Mutating an antibody Fv against a profilin-2-like protein from Sparidae

The starting design is a 220-residue antibody Fv that sits against strands, loops and a helix of its target, a profilin-2-like protein from Sparidae (sea breams). All structures and outcomes here come from computer prediction, not from experiment.

Target sequence: MSWDQWTTNMLENKEVAEAAICGKEGGIWSASDMFKGITPDEIKALYAGTEGPGNGSIVNLAGIKAMVLKTEESNGNKVITLVTMKNTVMSESSPLVIGFFKTGLVIGLGKPGFRSVGVTVESTTSQLKNRGL

Starting design: VH: DVQLQESGPSLVKPSQTLSLTCSVTGDSITGKLWSWIRKFPGNRLEYMGFVYSKKNKSYNPSLKSRISITRDTSKNQYYLDLNSVTTEDTATYYCANGDGDYWGQGTLVTVSA VL: DIVLTQSPATLSVTPGNSVSLSCRASQSVYYYLHWYQQKSHESPRLLIKYARFLESGIPSRFSGSGSGTDFTLSINSVETEDFGMYFCQQDYYTPYTFGGGTKLEIK

In silico complex, binder last:
């Protein structure tokens, strides 16, 4: 399965607006339109420090600014849940979820008021882990 | 700027359906979450539910069999229907956007014989 | 349902003094806790999102803190325009719920 097929599968959930899968060294392996601007420095910032971004900290991804609301573990994978801040890129606050697998990360942007992007990111991350990634 | 305005009856008889309209100006309702909240006598607020699309809705379980929230994108309006009302449904009803930064003025609805 | 317990129910304060309003959740709502002000005959006004982010146009004398189950709204140097009801609201668990409110009144 190609990386584009993974992101296409995530986007079959109509509550998911944007999806990306990136390598931990900063490569974009697949991304929908808003996430194509993610930079290696933005990805590396997600791994900064011993635990990555803490609750209340600001994360930047391709002009999207988001605040970390919680960090949790799902099926052995770290998952952080964020909310986007209104700016010139984001007209409404939306859920943003990042799941971490061994070699990279899964990013999902949800539509406002719906949190099923979290389930989609967790499921995708778990499936990648189950394939040895 | 976004503005919300509730409209509908101020008096409804028990067992009838309470129907309210929220008219939204200054933004499209498409692709955004829209909610209904009510305030009872005594300052208790209740989140009734929200609509995003025909298939993406959430209702307070305490109201689940009685409540319907729908929208009409061509009129830029969304609606509350509350069936089988009783005097306990007397409240001020508000429409609001999902982030809670825009609210209507509120409309008092009295349920009385 | 998540119960949000606000205390005190009524808080009397002389303008110029500072106050803190408490909101406690029956189980963790993480940072999904918001604060509203409602004055007589007005609609609720959003003050604080996600426990601590001040909404645009809200005076800097308002601040929020806490996470999980214990949250605080602080008003530094209360002004006469601040009197009214204050509500906390959570949107982590459905149904979304409001606290019972704190009435801030002039002493």

HC and LC denote the binder's heavy and light chains, and numbering is sequential along each chain. Aromatic LC side chains cover target strand residues Met67, Leu69, Lys70 and Val83, while LC Asp91 forms a salt bridge with Arg115 in a target helix. The HC rests on the target loop from Lys111 to Phe114, and HC Asp99 and Asp101 pair with target Lys86.

Round 1. Q: What does LC Y92F, in CDR-L3, do to the starting design? A: It is predicted to bind more weakly. LC Tyr92 packs against target Lys70 and hydrogen-bonds to it, while its backbone bonds to target Arg115. The variant cannot be placed reliably, but phenylalanine lacks only the hydroxyl, which suggests that this group matters.

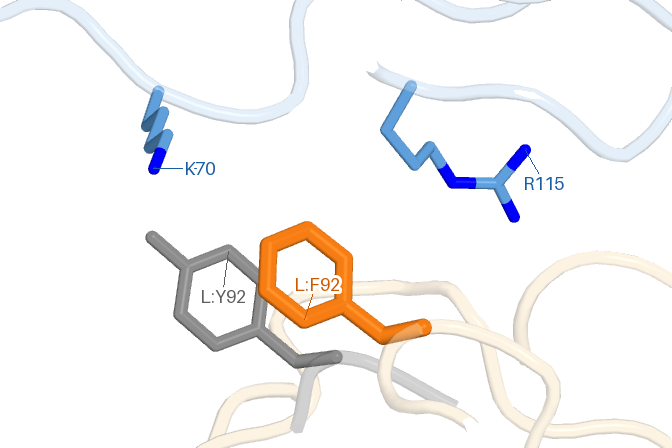
LC Y92F with target Lys70 and Arg115, showing the old side chain in gray, the new one in orange and target residues in blue. These views use one predicted model apiece and draw its polar contacts as dashes; a bond that most other predictions lack is treated as absent in the text.

Round 2. Q: How does HC S53D, in CDR-H2, fare? A: Weaker binding is predicted. HC Ser53 has no consistent contact with the target, and the variant's pose is uncertain, so the contacts do not explain the result.

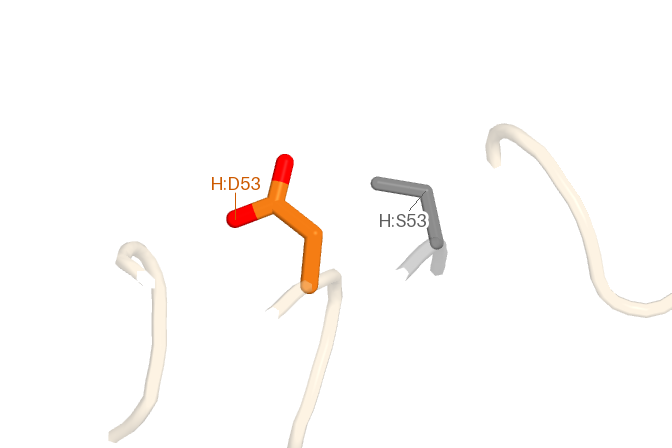
HC S53D, with no target residue near enough to draw.

Round 3. Q: What follows from HC N56K, also in CDR-H2? A: The variant is predicted to bind more weakly. HC Asn56 lies against target Phe114, and no dependable pose emerges with lysine. A long, positively charged side chain may be unwelcome by a target loop that already carries Lys111.

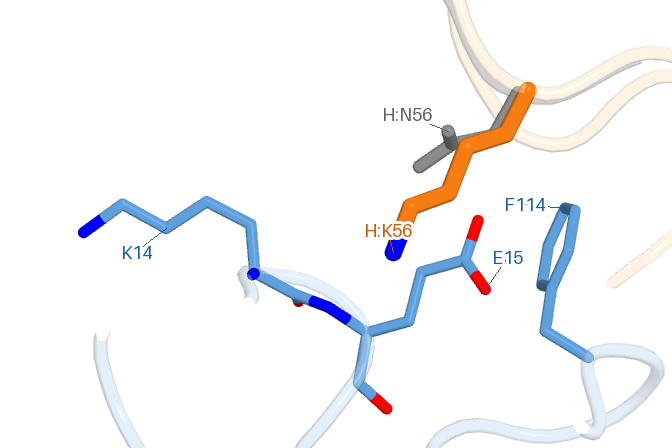
HC N56K laid onto the earlier design's pose, with target Lys14, Glu15 and Phe114.

Round 4. Q: What about HC L33M, in CDR-H1? A: Predicted binding weakens. HC Leu33 rests on target Gly113, where the absence of a side chain lets it approach the backbone. The variant's placement is unresolved; flexible methionine may fit there less snugly than branched leucine.

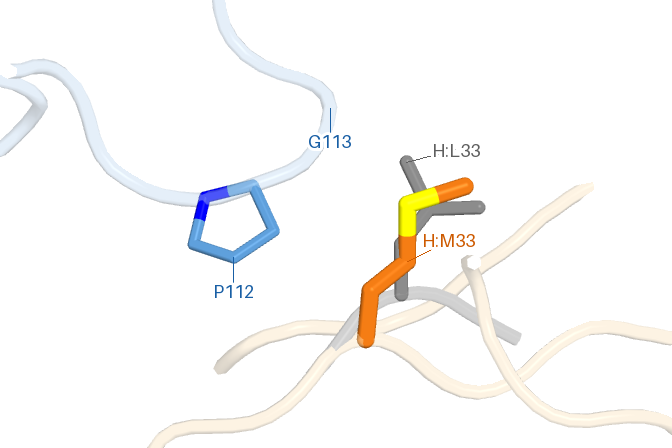
HC L33M with target Pro112 and Gly113.

Round 5. Q: What is the effect of LC F53L, in CDR-L2? A: Predicted binding is about the same, and the mutation is not kept. LC Phe53 packs against target Met67; leucine retains that contact and adds target Met85. A hydrophobic side chain seems sufficient here, with or without a ring.

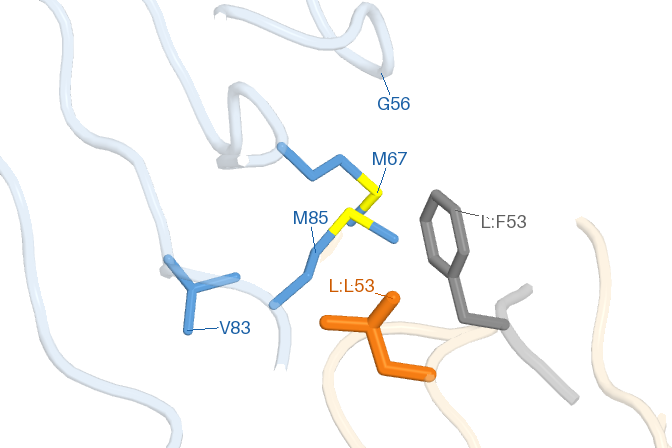
LC F53L with target Gly56, Met67, Val83 and Met85.

Round 6. Q: How does HC D101V, in CDR-H3, compare with the best design so far? A: It is expected to bind more weakly. HC Asp101 forms a salt bridge with target Lys86. The new pose is in doubt, but uncharged valine cannot make such a bridge, a likely reason for the decline.

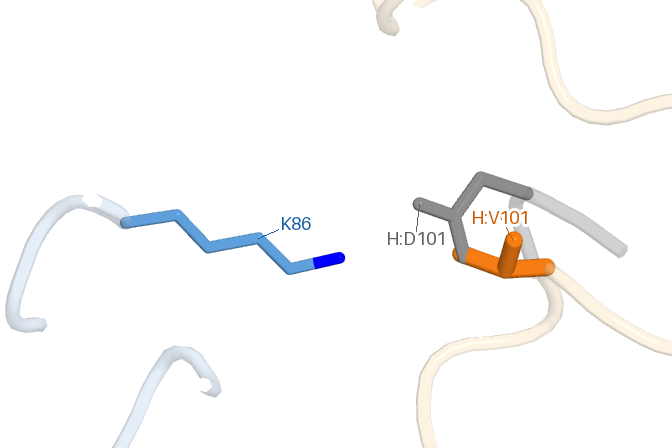
HC D101V with target Lys86.

Round 7. Q: What happens with LC Y32R, in CDR-L1? A: Binding is predicted to be far weaker. LC Tyr32 lies against target Leu69 and Arg115, and the variant finds no trustworthy placement. Arginine probably gives up the ring's packing while bringing one positive charge close to another.

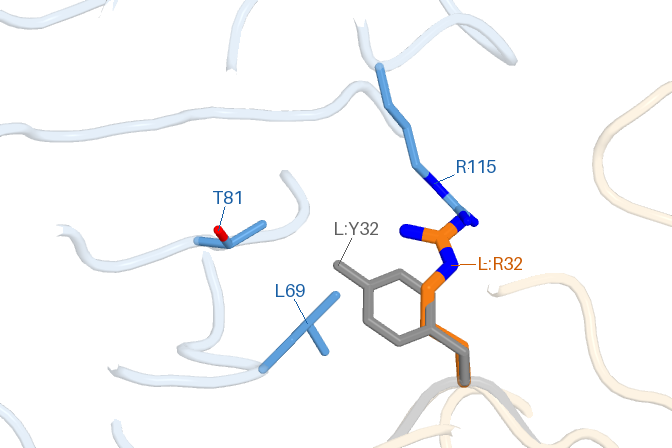
LC Y32R laid onto the earlier design's pose, with target Leu69, Thr81 and Arg115.

Round 8. Q: What does LC F53Y do in CDR-L2? A: This variant is predicted to bind far more weakly. LC Phe53 contacts target Met67, but tyrosine's contacts cannot be assigned with confidence. Since leucine is tolerated, the added hydroxyl may be too long or too polar for this hydrophobic patch.

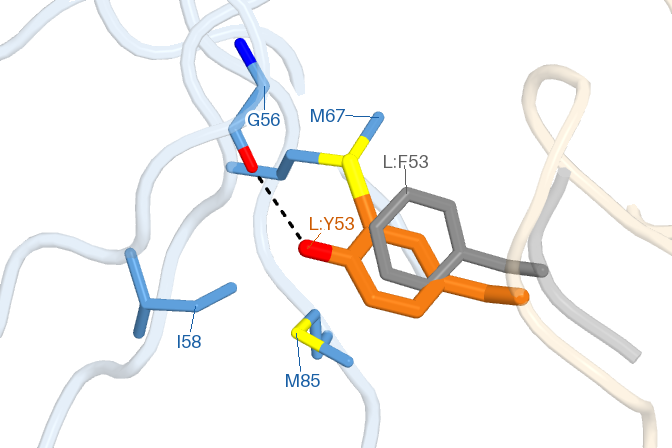
LC F53Y with target Gly56, Ile58, Met67 and Met85.

Round 9. Q: And LC Y50E, in the same loop? A: The prediction is for much weaker binding. LC Tyr50 covers target Leu69 and Val83, both hydrophobic strand residues. The variant's pose is unclear, but glutamate would plausibly cover them poorly and pay for shedding water around its charge.

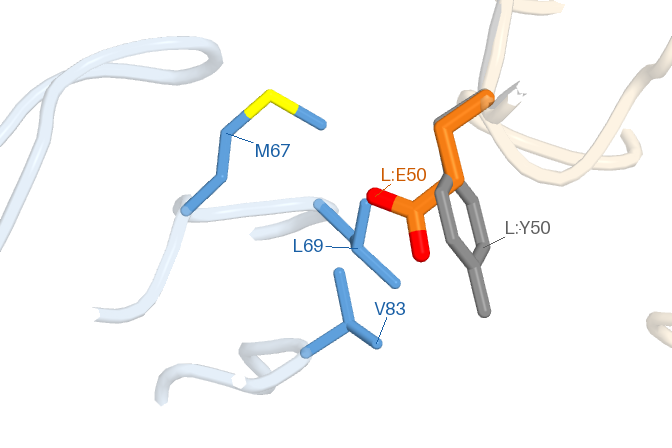
LC Y50E laid onto the earlier design's pose, with target Met67, Leu69 and Val83.

Round 10. Q: How does HC N56F, in CDR-H2, turn out? A: It is predicted to bind more weakly. A ring might seem a natural replacement for HC Asn56 beside target Phe114, yet no convincing pose results. Taken with the lysine variant, this suggests that extra bulk alone does not help here.

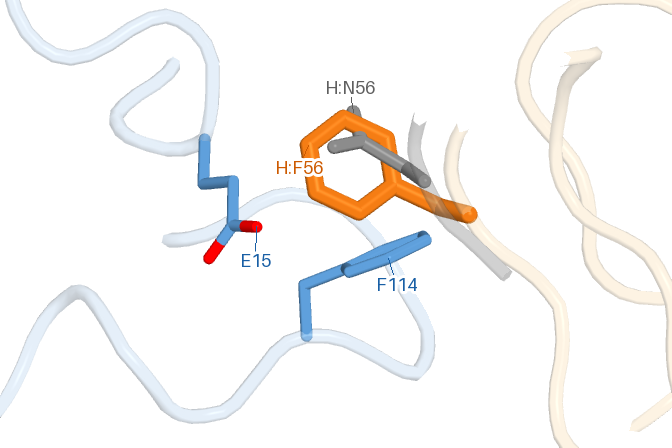
HC N56F with target Glu15 and Phe114.

Round 11. Q: What comes of LC Y92H, in CDR-L3? A: Predicted affinity falls, and the starting design is still the best design so far. The variant's pose is uncertain. Histidine can hydrogen-bond, but it is shorter than LC Tyr92 and may not reach target Lys70. Both replacements point to a need for tyrosine's hydroxyl at its full reach.

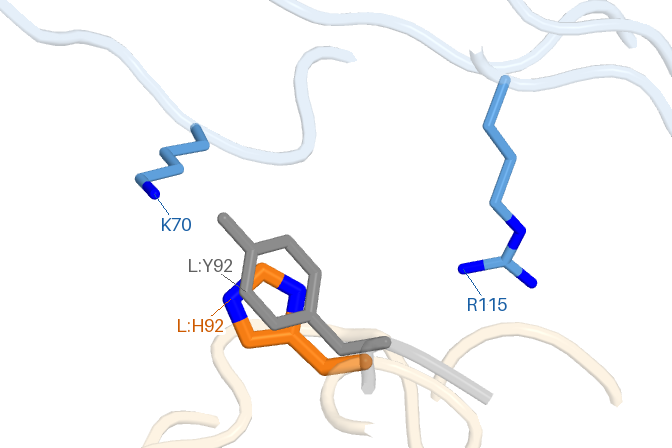
LC Y92H with target Lys70 and Arg115.

Round 12. Q: What is the effect of HC N56D, in CDR-H2? A: It is predicted to bind more tightly and is carried forward. Where HC Asn56 touched target Phe114, aspartate packs against target Lys111 and forms a salt bridge with it. Pairing this charge, which neither lysine nor phenylalanine can do, probably helps.

The pose also shifts, so the bridge may not be the whole explanation. HC Gly31 and Leu33 gain backbone hydrogen bonds to target Ser91 and Glu92, respectively, and LC Tyr31 now packs against target Lys70. HC Tyr52 leaves target Phe114, and LC Arg52 loses its hydrogen bond to the backbone of target Gly56.

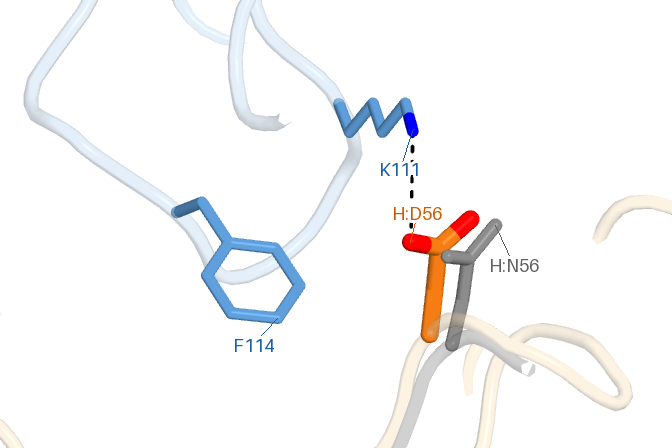
HC N56D with target Lys111 and Phe114, the old binder laid onto the new pose.

Round 13. Q: With HC N56D in place, what does HC D101E do in CDR-H3? A: Tighter binding is predicted, and HC N56D+D101E becomes the best design so far. In the shifted pose, HC Asp101 no longer contacts the target consistently. Glutamate, one carbon longer, restores the salt bridge with target Lys86. Together with the valine result, this suggests that the position needs a negative charge able to reach that lysine.

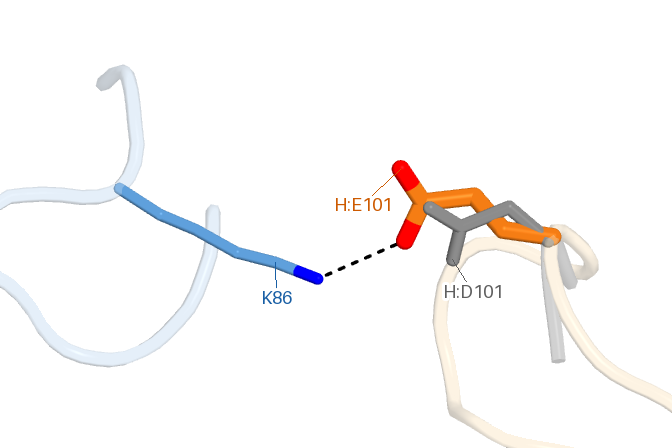
HC D101E with target Lys86.

Round 14. Q: How does adding LC R52K, in CDR-L2, fare? A: The variant is predicted to bind more weakly and is dropped. LC Arg52 only grazes target Asn55, Gly56 and Leu69, and lysine brushes Asn55 alone. The charge is unchanged, so arginine's broader tip may matter, though such faint contacts explain little.

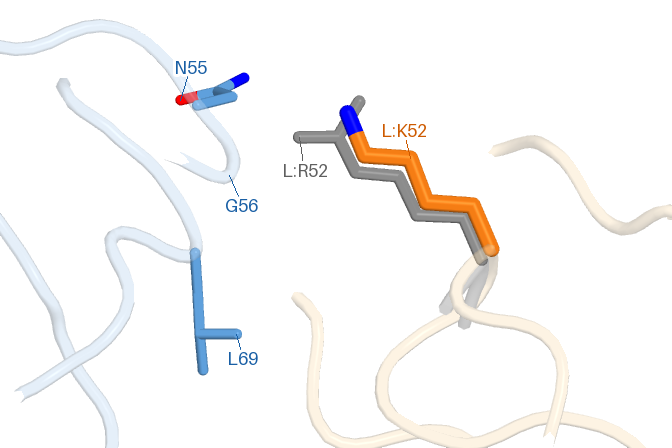
LC R52K with target Asn55, Gly56 and Leu69.

Round 15. Q: What does adding HC K57Y, in CDR-H2, do? A: Predicted binding is essentially unchanged, and lysine stays. Either side chain only skims target Phe114, so this position probably lies at the margin of the interface.

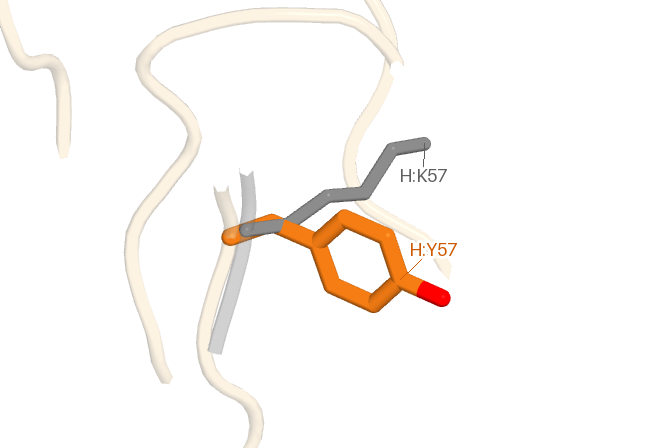
HC K57Y, with no target residue near enough to draw.

The best design overall is HC N56D+D101E. It is predicted to bind far more tightly than the start, with moderate confidence in the modelled interface.

Final design: VH: DVQLQESGPSLVKPSQTLSLTCSVTGDSITGKLWSWIRKFPGNRLEYMGFVYSKKDKSYNPSLKSRISITRDTSKNQYYLDLNSVTTEDTATYYCANGDGEYWGQGTLVTVSA VL: DIVLTQSPATLSVTPGNSVSLSCRASQSVYYYLHWYQQKSHESPRLLIKYARFLESGIPSRFSGSGSGTDFTLSINSVETEDFGMYFCQQDYYTPYTFGGGTKLEIK

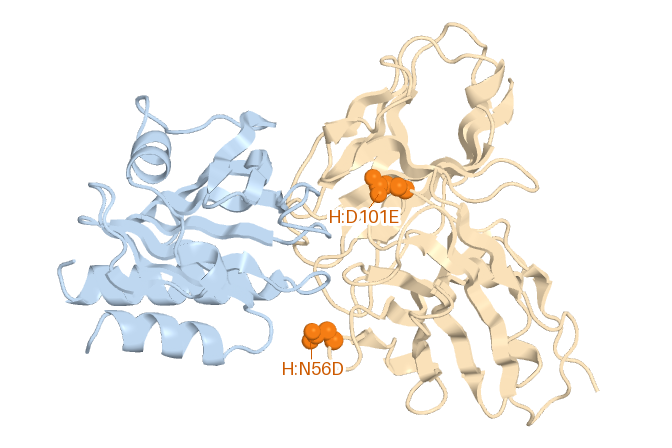
The final complex, with the target in pale blue, the binder in pale orange and the HC N56D+D101E side chains as orange spheres.

Against this target, the predictions favor acidic side chains that reach its positive charges: HC Asp56 for target Lys111 and HC Glu101 for target Lys86. HC Asp99 and LC Asp91, neither of them varied, also bridge to target Lys86 and Arg115, respectively.

They also favor hydrophobic cover: LC Tyr50 on target Leu69 and Val83, phenylalanine or leucine at LC 53 on target Met67, and LC Tyr32 and Tyr92 on target Arg115. HC Leu33, now against target Glu92 and Pro112, and LC Arg52 are each preferred to the one alternative tried.

The predictions argue against charge at LC 32 or 50, tyrosine at LC 53, phenylalanine or histidine at LC 92, aspartate at HC 53, lysine or phenylalanine at HC 56, and loss of the acid at HC 101.